# Substitutions in a minibinder against prefoldin subunit 1

The target is fungal prefoldin subunit 1.

Target sequence: MSMNNEALQKVFQEISQKKAFAEQQLVIVRQQKVARTREGRMLQLTASEVSSLPSDTKVYEGVGKMFVCTPIPDVQNRLKAESEALTKEMANLEKKEDYLEKTYTNSKNSLEQVLKGAS

Starting minibinder: GSSERFFILVRIEYPEGLSEEEILELLRDRIREEFGEEAADNMTFKVIKFGNNIELFAREKKS

All structures and effects here are computed, with each effect drawn from a comparison of predicted interfaces and none measured.

## Arg30 to Asn

Placed in the starting binder, Arg30 to Asn seems inconsequential for predicted binding. Arg30, on the binder's helix, hydrogen bonds to the backbone of target Lys65 and lies against that residue and Phe67. Asn keeps only the Phe67 contact, so the arginine's longer reach appears dispensable. The starting design remains the running best.

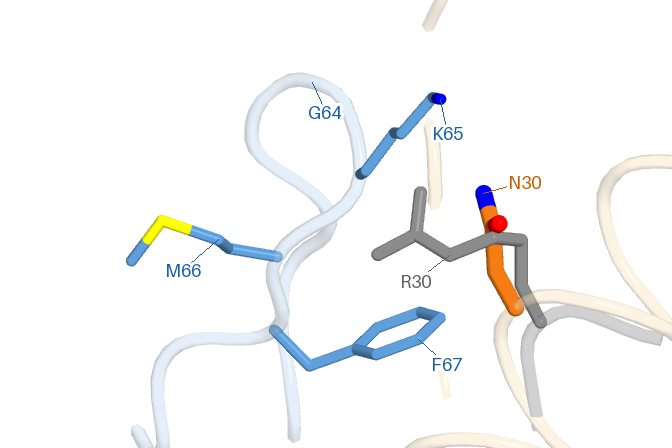
Arg30 to Asn near target Lys65 and Phe67, with the old side chain gray, the new one orange and target residues blue. Here and below, any dashes link polar atoms that lie close in one sampled model; the description keeps to bonds found in a majority of the models.

## Glu55 to Lys and Arg59 to Ser

Together, Glu55 to Lys and Arg59 to Ser are expected to weaken binding. In the binder's third strand, Glu55 hydrogen bonds to target Thr46 and Arg59 forms a salt bridge with target Glu49. Serine cannot replace that charge pair, but the variant has no reliable modelled pose and neither substitution can be singled out.

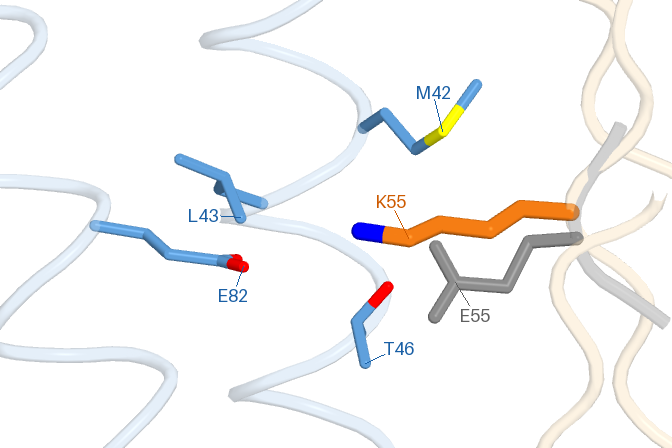
Glu55 to Lys near target Met42 and Thr46.

## Leu9 to Lys and Glu55 to Asp

Leu9 to Lys with Glu55 to Asp leaves predicted binding about as it is. Leu9, in the first strand, touches target Thr46 and makes backbone hydrogen bonds to Tyr60 and Gly62. In a shifted pose, Lys9 instead pairs with target Glu82, close to the like charge of Arg78. Asp55 trades the Thr46 hydrogen bond for contact with target Met42. Gains and losses may cancel, and the pair is not kept.

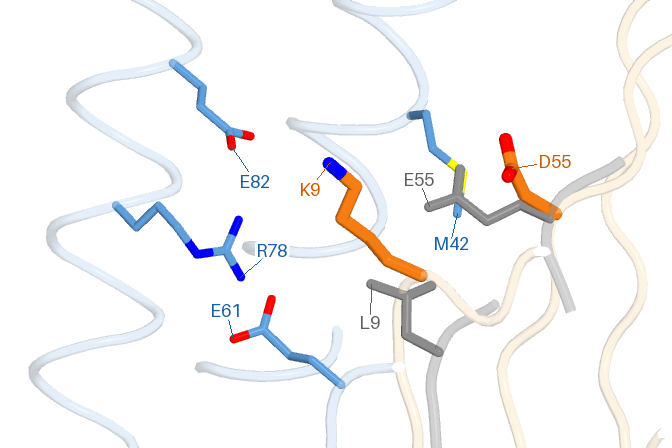
Leu9 to Lys and Glu55 to Asp near target Met42, Arg78 and Glu82, with the old binder laid onto the new pose.

## Ile8 to Arg and Ile31 to Pro

For Ile8 to Arg with Ile31 to Pro, the predicted outcome is a loss of affinity. Both isoleucines rest on target Phe67, one from the first strand and one from the helix. The variant cannot be placed with confidence. A charge in this nonpolar cluster or a proline in the helix could each be responsible.

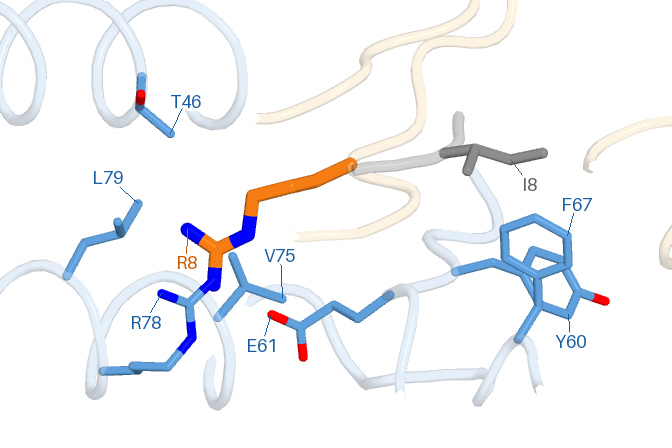
Ile8 to Arg near target Tyr60 and Phe67, with the variant laid onto the earlier pose.

## Glu34 to Arg

Glu34 to Arg appears to make little difference to modelled binding. Either side chain reaches from the helix to target Phe67, suggesting that the contact depends on the aliphatic stem more than the charge. Binder Arg30 loses its hydrogen bond to the target backbone at no evident cost. Glu34 stays.

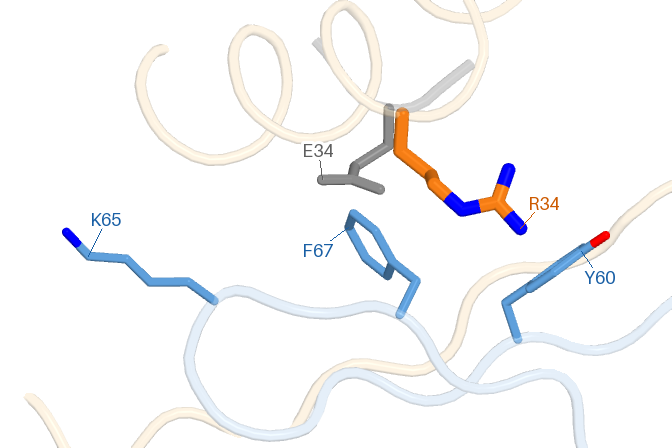
Glu34 to Arg near target Lys65 and Phe67.

## Arg30 to Tyr

The expectation for Arg30 to Tyr is weaker binding. Arginine's contacts with target Lys65 and Phe67 give way to an uncertain pose. Since Asn is tolerated, losing the charge is an unlikely explanation, and a rigid ring may simply fit poorly beside this target loop.

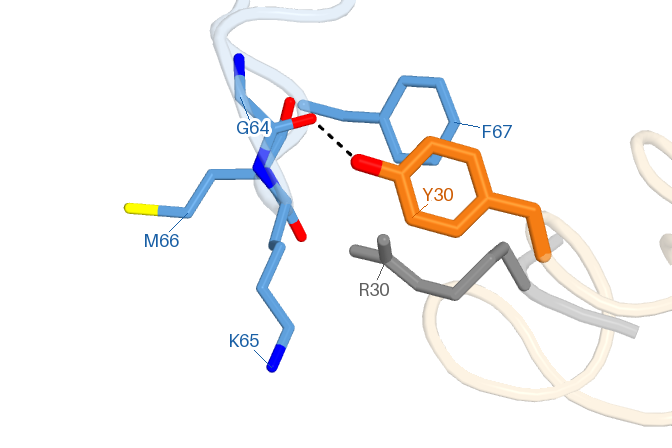
Arg30 to Tyr near target Gly64, Lys65 and Phe67.

## Glu34 to Tyr and Phe35 to Tyr

Glu34 to Tyr and Phe35 to Tyr jointly weaken predicted binding. Both original helix residues touch target Phe67, and Phe35 also meets Tyr60. No dependable pose emerges, so this design cannot show whether added bulk at position 34 or the hydroxyl at 35 is at fault.

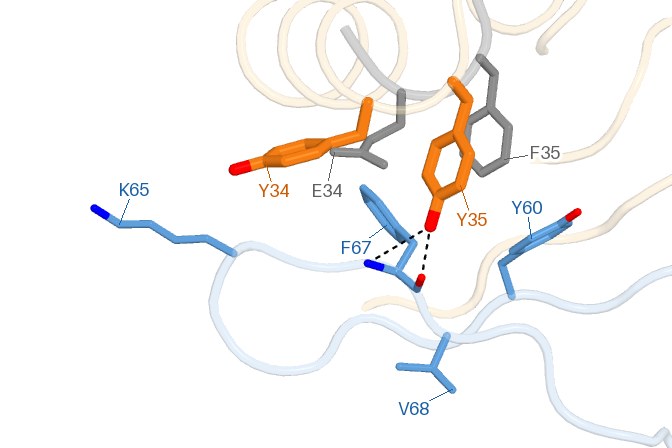
Glu34 to Tyr and Phe35 to Tyr near target Tyr60 and Phe67.

## Phe7 to Tyr and Ile31 to Gly

Phe7 to Tyr combined with Ile31 to Gly gives a predicted drop in affinity. Phe7 lies against target Leu53 and Val59, while its backbone pairs with Lys58 and Tyr60. Tyrosine brings a hydroxyl to that nonpolar patch, and glycine removes the side chain that meets target Phe67 and tends to destabilize helices. The pose is unresolved, and either could matter.

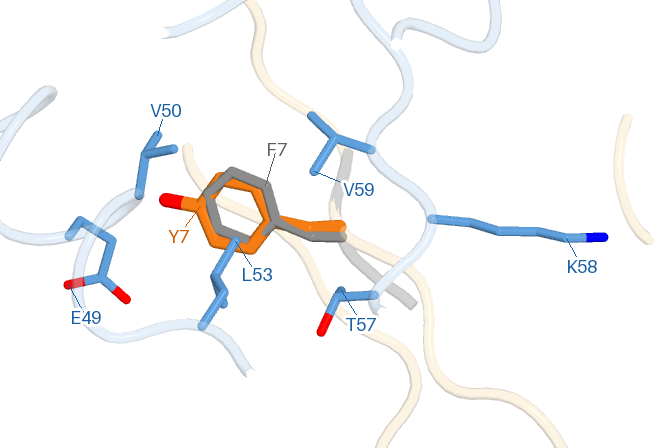
Phe7 to Tyr near target Leu53 and Val59.

## Glu55 to Arg

In the running best, Glu55 to Arg seems neutral for predicted binding. Arginine preserves the hydrogen bond to target Thr46 and adds contact with Met42, while binder Arg11 loses its salt bridge to target Glu82. Position 55 apparently accepts either charge. The substitution is not carried forward.

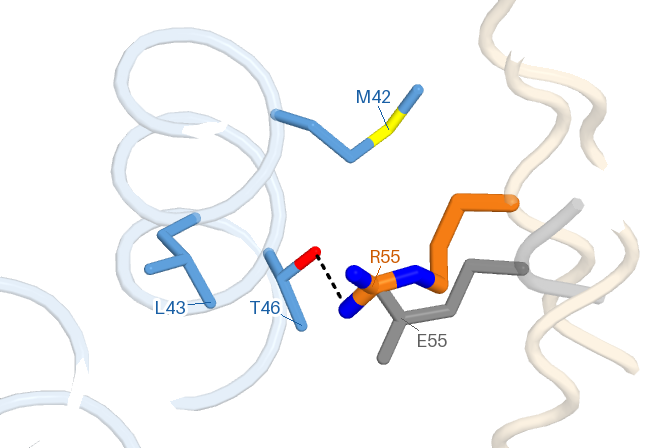
Glu55 to Arg near target Met42 and Thr46.

## Val10 to Asp

Val10 to Asp is expected to strengthen binding. Val10, in the first strand, only grazes target Gly62 and Phe67, whereas Asp sits against Gly62. Binder Arg30 loses its bond to the backbone of target Lys65 and now bonds to that of Gly64. These modest changes do not clearly explain the gain. This design becomes the running best.

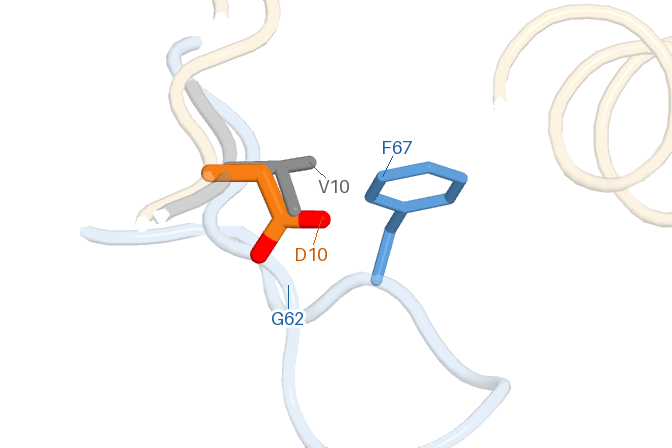
Val10 to Asp near target Gly62 and Phe67.

## Phe35 to Tyr

On its own, Phe35 to Tyr greatly weakens predicted binding. The ring still meets target Tyr60 and Phe67, but binder Phe6, Asp10 and Ile48 lose their contacts with target Lys58, Gly62 and Met42, respectively. The hydroxyl may be hard to accommodate in this aromatic cluster, disturbing the fit further away.

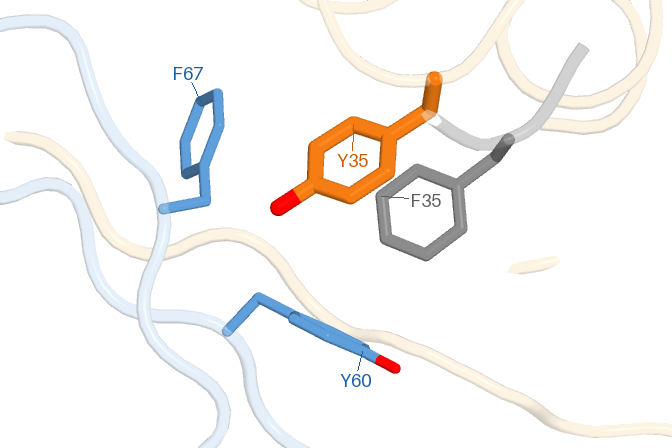
Phe35 to Tyr near target Tyr60 and Phe67.

## Arg30 to His

For Arg30 to His, the prediction is lower affinity. Histidine touches target Lys65 and Phe67 but lacks arginine's hydrogen bond to the Gly64 backbone. The pose shifts, and the backbone bond to target Lys58 passes from binder Arg5 to Glu4. With Asn tolerated and Tyr unfavorable, ring shape is a likelier cause than the missing bond.

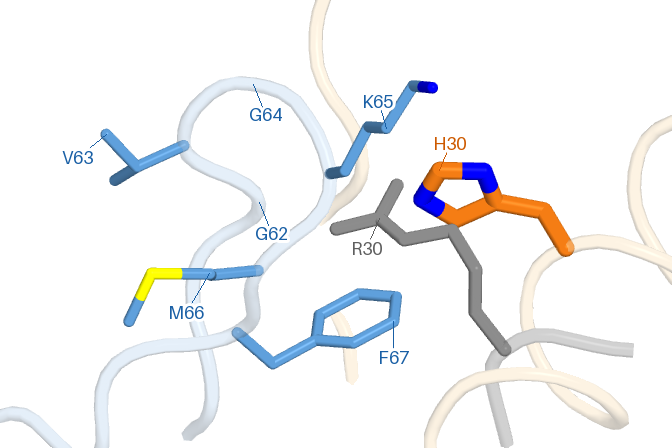
Arg30 to His near target Gly64, Lys65 and Phe67.

## Glu55 to Tyr

Glu55 to Tyr appears unfavorable to modelled binding. In the running best, Glu55 touches target Met42 and hydrogen bonds to Thr46, and tyrosine keeps only the former contact. The pose again shifts, with binder Phe6 leaving target Lys58 and Tyr60 for Glu49. The bulky ring may fit against the target helix less easily than a flexible chain.

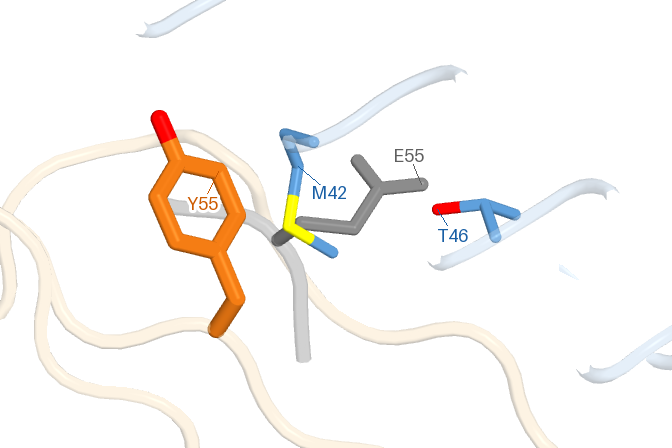
Glu55 to Tyr near target Met42 and Thr46.

## Arg5 to Lys and Glu55 to Gln

The expected effect of Arg5 to Lys with Glu55 to Gln is stronger binding. Lys5, in the first strand, retains the backbone hydrogen bond to target Lys58. Gln55 keeps the contact with target Met42 but not the bond to Thr46, which is therefore unlikely to be essential. Binder Phe50 gains contact with target Arg38, while Phe6 loses its contact with target Lys58. Neither substitution can be credited alone, and both enter the running best.

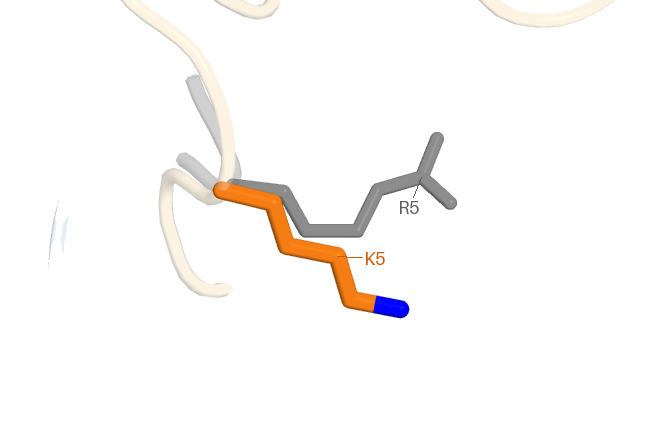
Arg5 to Lys, with no target residue close enough to be drawn.

## Phe35 to Met

Phe35 to Met sharply weakens predicted binding. Methionine reaches target Tyr60 but no longer Phe67, and a new hydrogen bond from binder Arg30 to the backbone of target Met66 does not compensate. Taken with the tyrosine result, this suggests that the site needs a ring that is both flat and nonpolar.

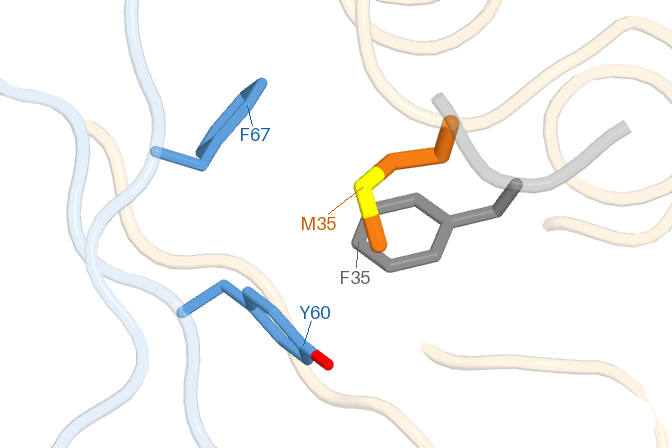
Phe35 to Met near target Tyr60 and Phe67.

## Phe7 to Asn

With Phe7 to Asn, the predicted outcome is a large loss of affinity. The backbone bonds to target Lys58 and Tyr60 persist, as does contact with Leu53, but contact with Val59 disappears. Strand pairing alone seems insufficient, probably because a small amide cannot cover this nonpolar patch.

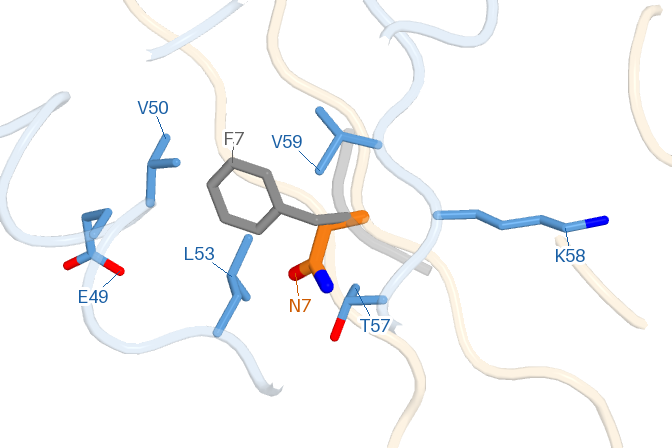
Phe7 to Asn near target Leu53 and Val59.

## Asp10 to Tyr

Placed in the running best, Asp10 to Tyr looks unfavorable to predicted binding. Tyrosine keeps the contact with target Gly62 and adds a hydrogen bond to the Gly64 backbone. However, binder Phe7 loses contact with target Val59, and binder Ile31 with target Phe67. The large ring may gain its polar bond at the expense of nonpolar packing.

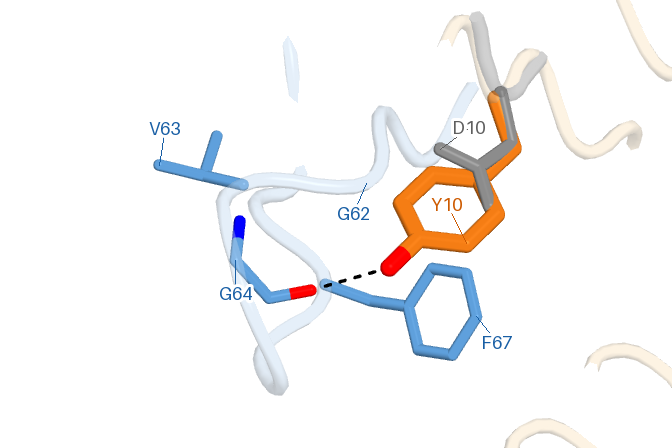
Asp10 to Tyr near target Gly62, Gly64 and Phe67.

## Leu27 to Phe

Leu27 to Phe is expected to leave binding essentially unchanged. Both side chains meet target Phe67 from the helix, and binder Phe6 regains contact with target Lys58. There seems to be room for a ring here but little advantage in one, and Leu27 stays.

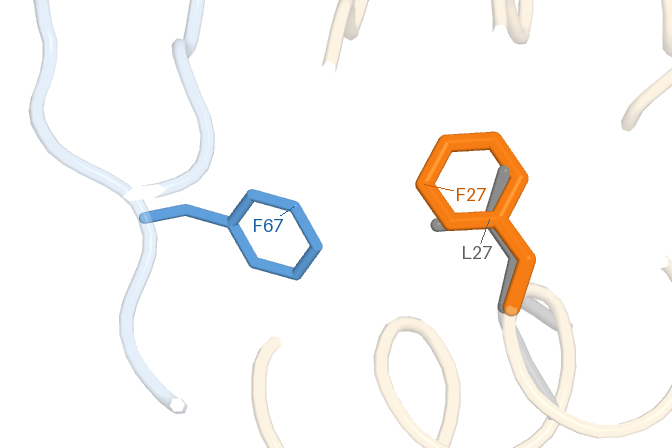
Leu27 to Phe near target Phe67.

## Ile48 to Phe

Ile48 to Phe strengthens predicted binding. From the second strand, isoleucine touches target Met42 and Leu45, while phenylalanine also reaches Arg38 and Arg41. Binder Lys49 gains a backbone hydrogen bond to target Arg38, and binder Phe57 now meets target Leu45. The broader side chain plausibly covers more of the target helix, including the arginines' aliphatic stems. The substitution is kept.

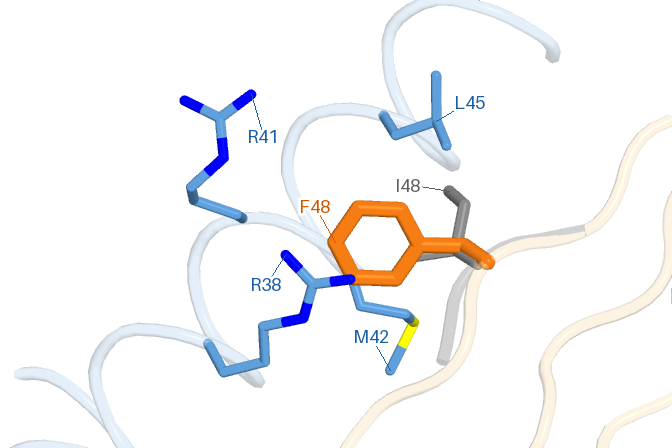
Ile48 to Phe near target Arg38, Arg41, Met42 and Leu45.

## What the target wants from a binder

The best design overall carries Arg5 to Lys, Val10 to Asp, Ile48 to Phe and Glu55 to Gln. Its interface is modelled with confidence, and its predicted binding is far better than that of the starting design.

Final sequence: GSSEKFFILDRIEYPEGLSEEEILELLRDRIREEFGEEAADNMTFKVFKFGNNIQLFAREKKS

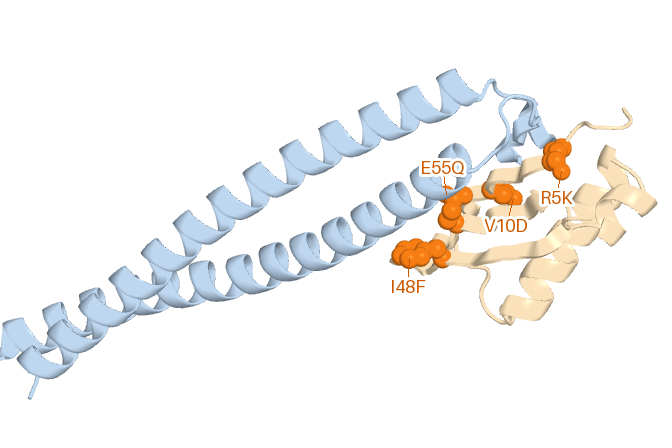
The final complex, with the target pale blue, the binder pale orange and side chains that differ from the start as orange spheres.

The predictions favor a binder whose first strand pairs, through positions 5, 7 and 9, with the backbone of target Lys58, Tyr60 and Gly62. Position 7 needs a large nonpolar side chain such as Phe over target Leu53 and Val59. Asp is preferred to Val or Tyr at position 10, although its role is unclear.

On the binder's helix, the predictions strongly favor Phe35 against target Tyr60 and Phe67. Ile8, Leu27 and Ile31 add nonpolar packing around target Phe67. The edges are more permissive, accepting Phe at 27, Asn at 30 and Arg at 34.

Along the target helix from Arg38 to Glu49, Phe is favored over Ile at binder position 48, alongside Phe50 and Phe57. Position 55 accepts flexible polar residues. Binder Lys46 and Arg59 pair with target Glu49, though their contributions are not tested alone.

The predictions argue against Tyr or Met at position 35, Asn at 7, Tyr or His at 30, and Tyr at 10 or 55. Proline and glycine at 31 appear only in unfavorable pairs, but both are risky in a helix.